# Fitting a nanobody to a glutaredoxin

We begin with a tyrosine, set on a strand of the target between a methionine-bearing helix and a patch of positive charge. That target is a glutaredoxin family protein from Bacillaceae, and our binder is a nanobody. Every structure and binding effect here, however believable, is computed rather than measured.

The target sequence: MNKKKLVMYSKDQCHLCKKAKEAVQPLLEEFDLIFEEIDIYQDDELIERYSLMIPVVEYEGEMLLYGQVTKDSLRKRLLKQMPID

The starting nanobody: QVQLQESGGGLVQAGGSLRLSCAASGRIDDFFSVGWYRQAPGKERELVATIFDDGDTGYADSVRGRFTIARDNAKNTVYLQMNSLNPEDTAVYYCNAFKYWGRRRGLEPYWGQGTQVTVSS

The two are predicted to dock like this:
């Protein structure tokens, strides 16, 4: 059984990306998530798509937030994605 | 196609205020986000403020506490109230929106033409 994944599109030397990563950390344990950070500058298609939006945070392929990401805003969005089993 | 039209730019003295408007040809409550970017001469375009579909807002640190983004769904317009302006706020301001396309998960971006804001000392 695989854990669900939170993906952040980012780049090096990105102040907002650093703040977003700090916001993500406590949520990984709370929601039992795997975290993957992808550097958009490794792929021209990612640069074209995301360069004006980074950091971009996605849960299982669906965008949650971009730009100014806080723990509280991200948590609110993650809760909406969670099934009520 | 969605069209975005900015207005409200101009010349203002430092310490002054301006309100930018972004009018959309479609329903703005159908958008994932609406926001403002700015680009000063010789600099990269930067994200200034965003309002998301759930009403949450985000601001660049350089404008937090001075700028307020708001959405008026009845007028199909997003506003950026800019207070306590300083010369470093001088830039072309662009309205930007992202919309889900049908049942697709992808986001389609829309941009306005830009409005000049100039703050003199």

Numbering runs sequentially along each chain, not by an antibody scheme. Our tyrosine is target Y66, met by binder F32, S33, F52 and F98. Nearby, binder D53, D54 and D56 face target K76, R77 and K80. All mutations are in the nanobody, and each mutant is compared with the working design, the best so far.

## 1. F32W/T50G

This mutant is predicted to bind far worse. F32, in CDR1, lies against target M63 and Y66, while T50, in CDR2, grazes Y66. The mutant has no reliable pose, so we cannot tell whether added bulk or the flexible glycine is responsible.

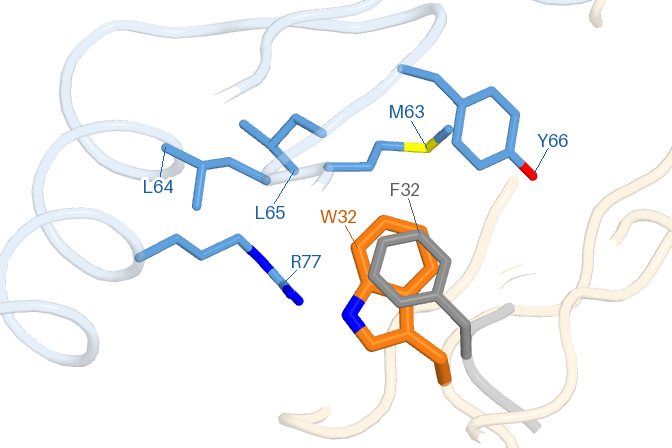
F32W beside target M63, Y66 and R77, with the old side chain gray, the new one orange and target residues blue. Throughout, dashed lines are the polar contacts of just the one model drawn; the text counts only contacts that most of the models share.

## 2. F52I/N96S

We expect this pair to reduce affinity greatly. The F52 ring in CDR2 covers target L65 and Y66, and N96 in CDR3 just reaches Y66. No convincing complex emerges. Branched isoleucine may be a poor substitute for a flat ring, though N96S could contribute.

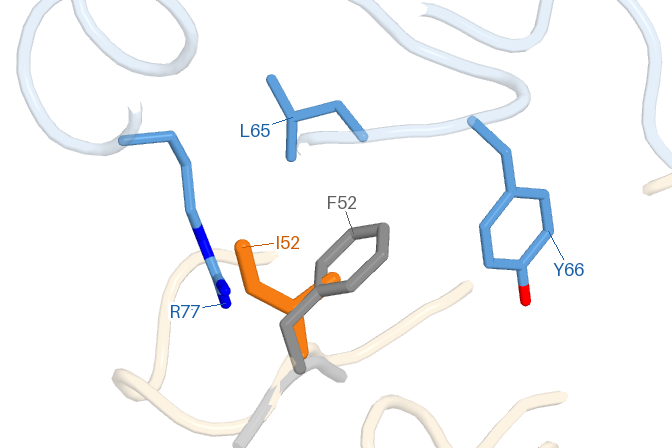
F52I with target L65, Y66 and R77.

## 3. D53G/D54P

Predicted binding is much worse. In CDR2, D53 forms a salt bridge with target R77, and D54 with K76, R77 and K80. Removing both charges while changing the backbone's flexibility leaves the placement uncertain, and either effect could explain it.

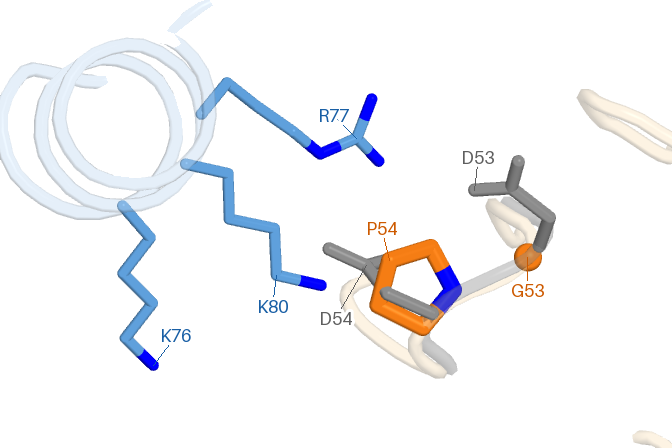
D53G and D54P near target K76, R77 and K80.

## 4. Y59F

Expected affinity is essentially unchanged. With or without its hydroxyl, this CDR2 ring only brushes target Q68. A salt bridge appears between binder R104 and target E62 without evident benefit, and we keep the starting design.

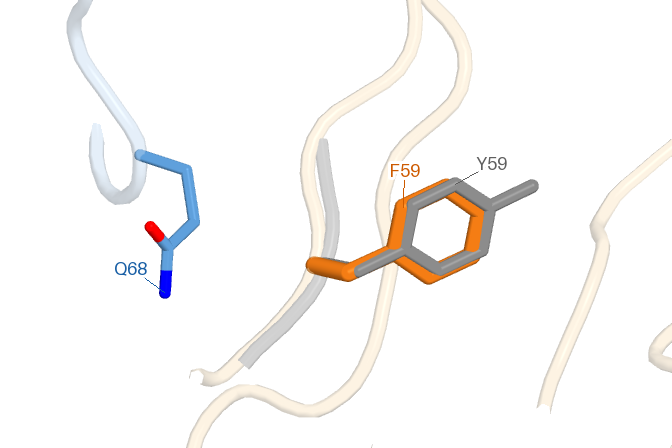
Y59F next to target Q68.

## 5. S33E/Y100W

Together these are predicted to bind far worse. S33, in CDR1, nestles against target Y66 and hydrogen-bonds to it, whereas Y100, in CDR3, has no steady contact yet. A long, charged glutamate may not fit there, but with no dependable pose and two changes, that remains a guess.

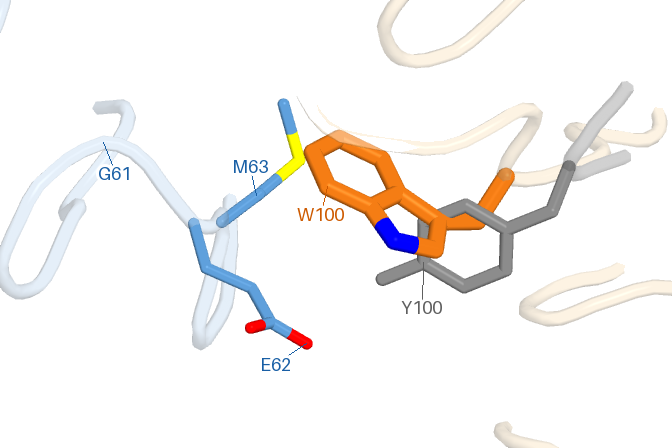
Y100W near target G61, E62 and M63, with the mutant laid onto the earlier design's pose.

## 6. F98Y

This mutation is expected to enhance affinity. The CDR3 ring sits against target M53 and Y66 both before and after, and framework D61 gains a hydrogen bond to target H15. The contacts don't show how the hydroxyl helps. F98Y enters the working design.

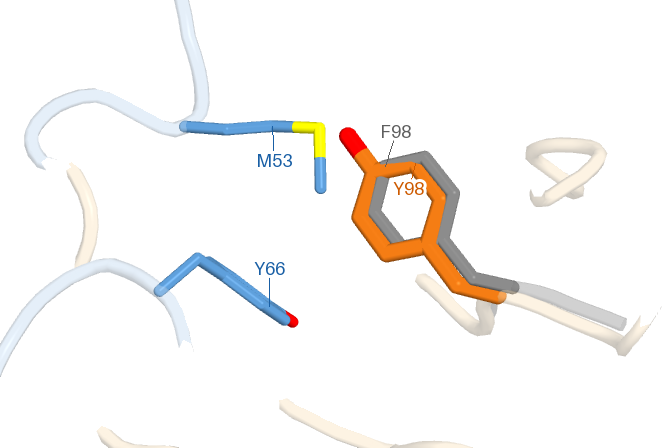
F98Y with target M53 and Y66.

## 7. F32Y/N96F

Here the nanobody is predicted to bind much worse. Both positions border target Y66, F32 closely and N96 loosely, and both side chains grow. Crowding is plausible, but the mutant cannot be placed well enough to check.

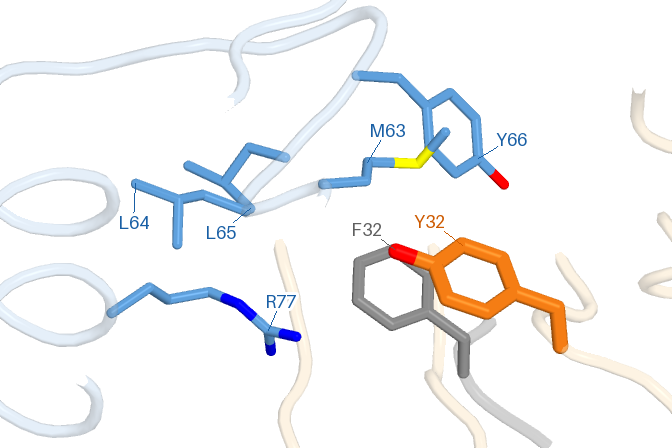
F32Y beside target M63, Y66 and R77.

## 8. F32Y/Y59I

This combination is expected to reduce affinity. Y32 keeps its contact with target M63 and Y66 and adds hydrogen bonds to R77 and the L64 backbone, while I59 still skims Q68. New hydrogen bonds need not be a net gain, since a buried hydroxyl must give up water. Still, Y59I may share the blame.

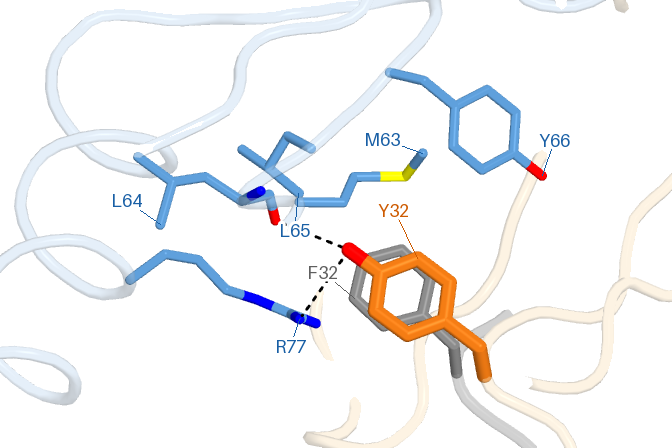
F32Y with target M63, L64, Y66 and R77.

## 9. F52T/R105L

The prediction is far worse binding. Threonine loses the ring's hold on target Y66 and hardly reaches L65 and R77. In CDR3, R105 by now only grazes target E60 and G61, and leucine makes no lasting contact. Binder L107 picks up target M53, but the missing ring probably matters more.

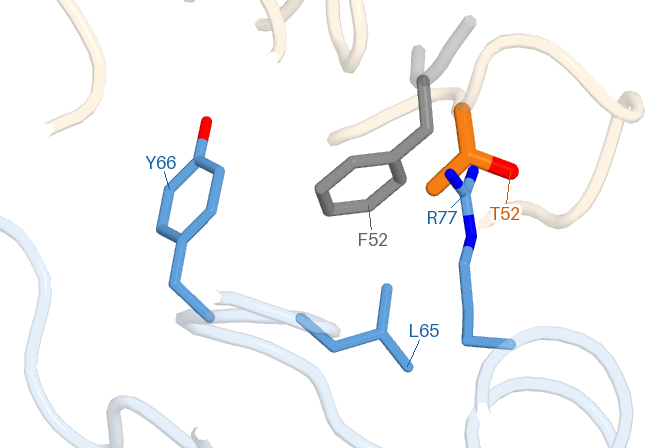
F52T facing target L65, Y66 and R77.

## 10. G106W

Predicted binding stays about level. This CDR3 glycine has no steady partner, and even tryptophan merely brushes target R49. The bond from binder D61 to target H15 disappears, as does a like-charge approach of binder R64 to target K19. We keep glycine.

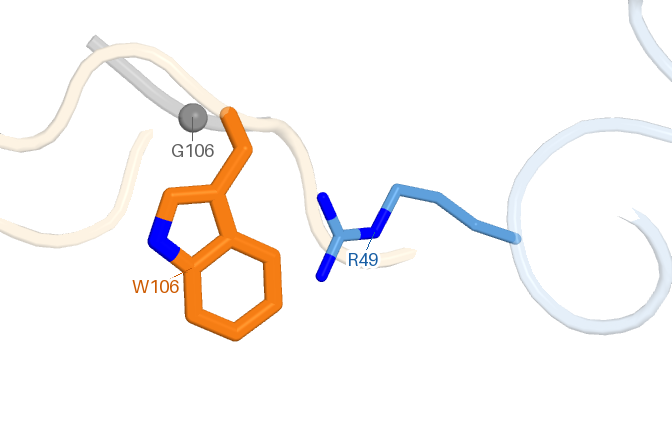
G106W near target R49.

## 11. F52Y/W101L

This mutant is predicted to bind better. Y52 retains target L65 and Y66, extends to R77 and hydrogen-bonds to the Y66 backbone. Around it, binder T50, D54 and D56 settle against target Y66, K80 and K76, respectively, while the H15 bond and the R64–K19 approach vanish.

Position 101, in CDR3, has no steady contact either way. That makes the anchored tyrosine the likelier cause, though it is not tested alone. Both mutations carry forward.

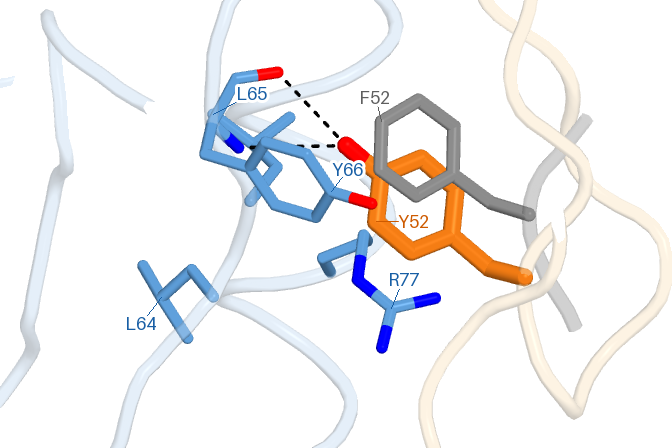
F52Y with target L64, L65, Y66 and R77.

## 12. F32A

Affinity is expected to fall sharply. Alanine loses target Y66 and scarcely reaches M63, and binder R103 lets go of target E62. New salt bridges from binder D56 to target R77 and K80 do not compensate. As a single mutation, this is good evidence that the ring's nonpolar surface matters.

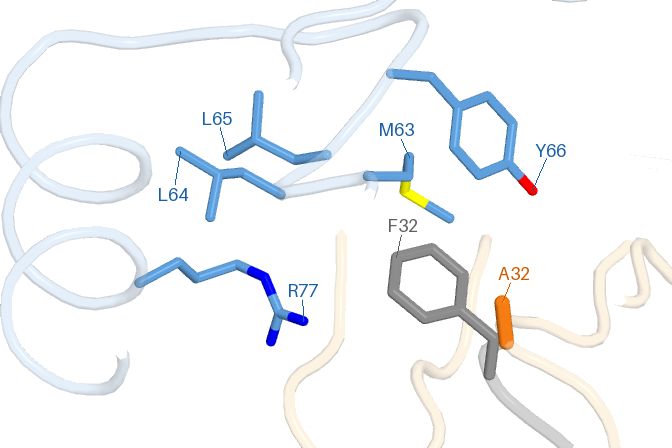
F32A beside target M63 and Y66.

## 13. Y98R

This substitution is predicted to bind far worse. Y98 rests on target M53 and Y66, and with arginine no credible pose remains. A flexible, charged side chain probably suits this largely nonpolar spot less than either aromatic ring does.

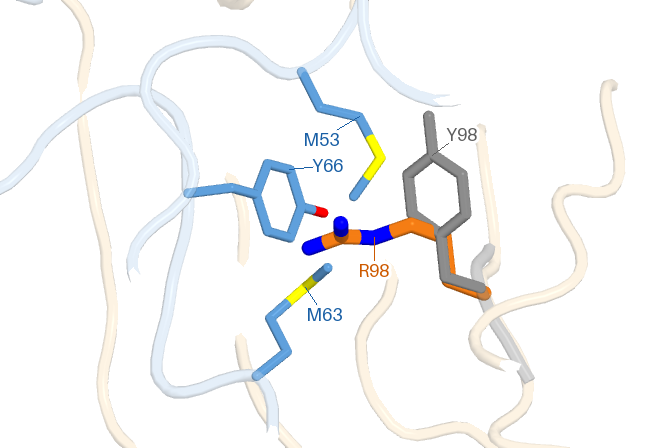
Y98R near target M53, M63 and Y66, with the mutant laid onto the earlier design's pose.

## 14. Y59H

We expect little change in affinity. Histidine grazes target Q68 just as tyrosine does, and binder R103 loses its packing against target E62 at no apparent cost. Position 59 looks peripheral, and tyrosine stays.

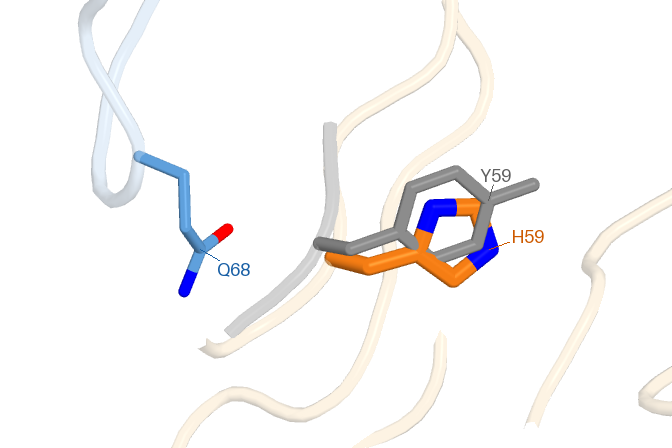
Y59H next to target Q68.

## 15. D54E/L107P

These mutations are expected to enhance affinity. In CDR3, L107 lies against target M63, whereas proline also meets R49, Y50 and M53, perhaps by reshaping the loop. E54 keeps the packing and salt bridge with target K80 but releases R77, to which binder D56 switches from K76. The broader proline contact is an appealing explanation, though we cannot separate the two changes. Both join the working design.

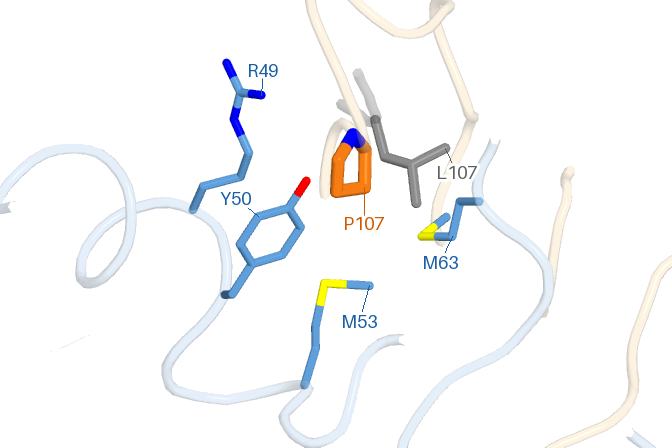
L107P with target R49, Y50, M53 and M63.

## 16. G106W

On this new background, predicted binding is again about the same. Glycine only skims target R49, while tryptophan lies across E45, L46, R49 and Y50 and hydrogen-bonds to E45. Why the extra contact earns nothing is unclear, and glycine remains.

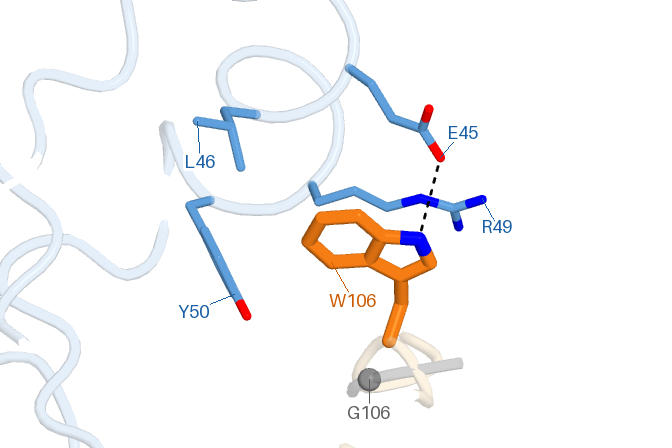
G106W with target E45, L46, R49 and Y50.

## 17. D53Y/G106W

This pair is expected to reduce affinity greatly. D53 bridges to target R77 and K80, but tyrosine only brushes R77. W106 rests on target R49, and binder D56 regains K76. Because G106W alone is neutral on this background, the loss points to D53Y, most likely through its missing charge.

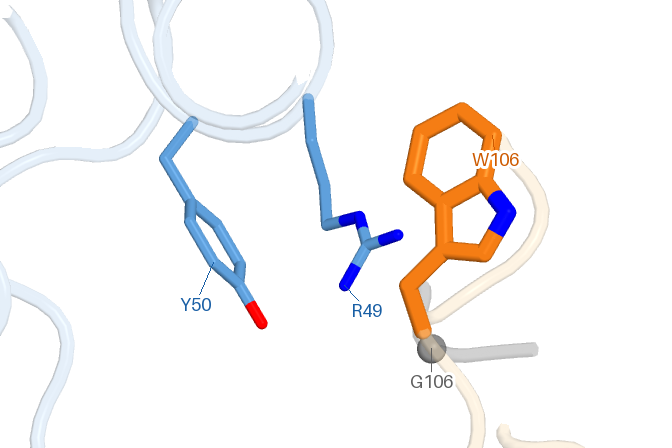
G106W near target R49 and Y50.

## 18. Y100L

Expected affinity holds roughly steady. Y100 now lies on target E62 and M63 and hydrogen-bonds to the backbone of G61 and M63. Leucine keeps only the M63 packing, suggesting that those bonds add little overall. We retain tyrosine.

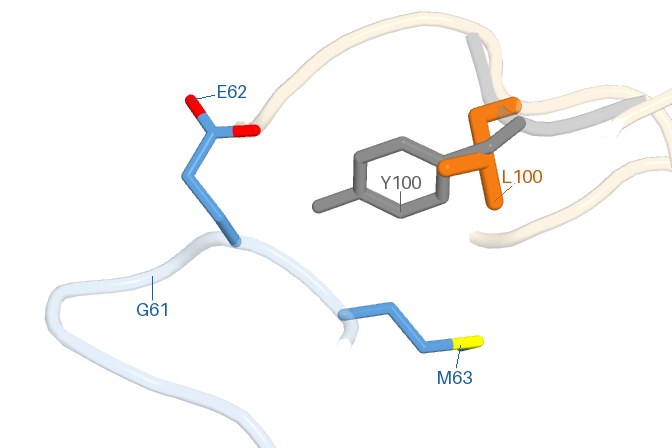
Y100L with target G61, E62 and M63.

## What this target asks of a binder

The best design is mutant 15, carrying F52Y/D54E/F98Y/W101L/L107P. It has a confidently modelled interface and is predicted to bind far better than the start.

Its sequence: QVQLQESGGGLVQAGGSLRLSCAASGRIDDFFSVGWYRQAPGKERELVATIYDEGDTGYADSVRGRFTIARDNAKNTVYLQMNSLNPEDTAVYYCNAYKYLGRRRGPEPYWGQGTQVTVSS

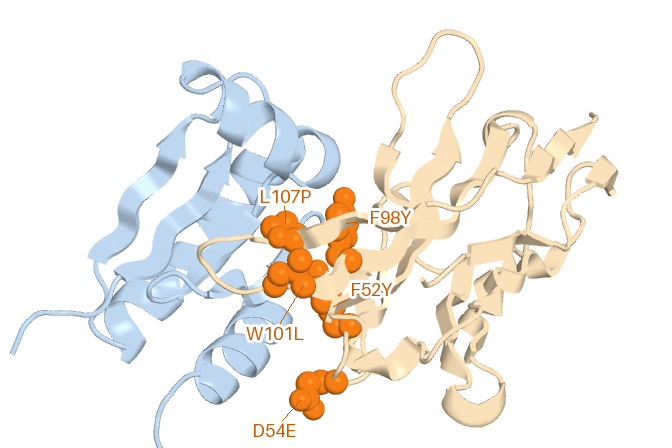
The final complex, with the target pale blue, the binder pale orange and side chains that differ from the start as orange spheres.

The predictions favor aromatic rings around target Y66: phenylalanine at binder position 32, tyrosine at 52 reaching the target backbone, and tyrosine at 98 beside target M53. Small S33 hydrogen-bonds to Y66 among them, and framework Y37 and W111, never varied, cover target L52.

They also favor acidic CDR2 side chains facing target R77 and K80, with the clearest evidence for D53, supported by E54 and D56. In CDR3, the preferred design sets P107 against target Y50, M53 and M63, though its benefit is seen only together with D54E.

The changes to avoid, by these predictions, are shrinking the rings at 32 or 52, placing arginine at 98 and removing the charge at 53. Positions 59, 100 and 106 tolerate some substitutions, but extra contact alone is no promise of better predicted binding.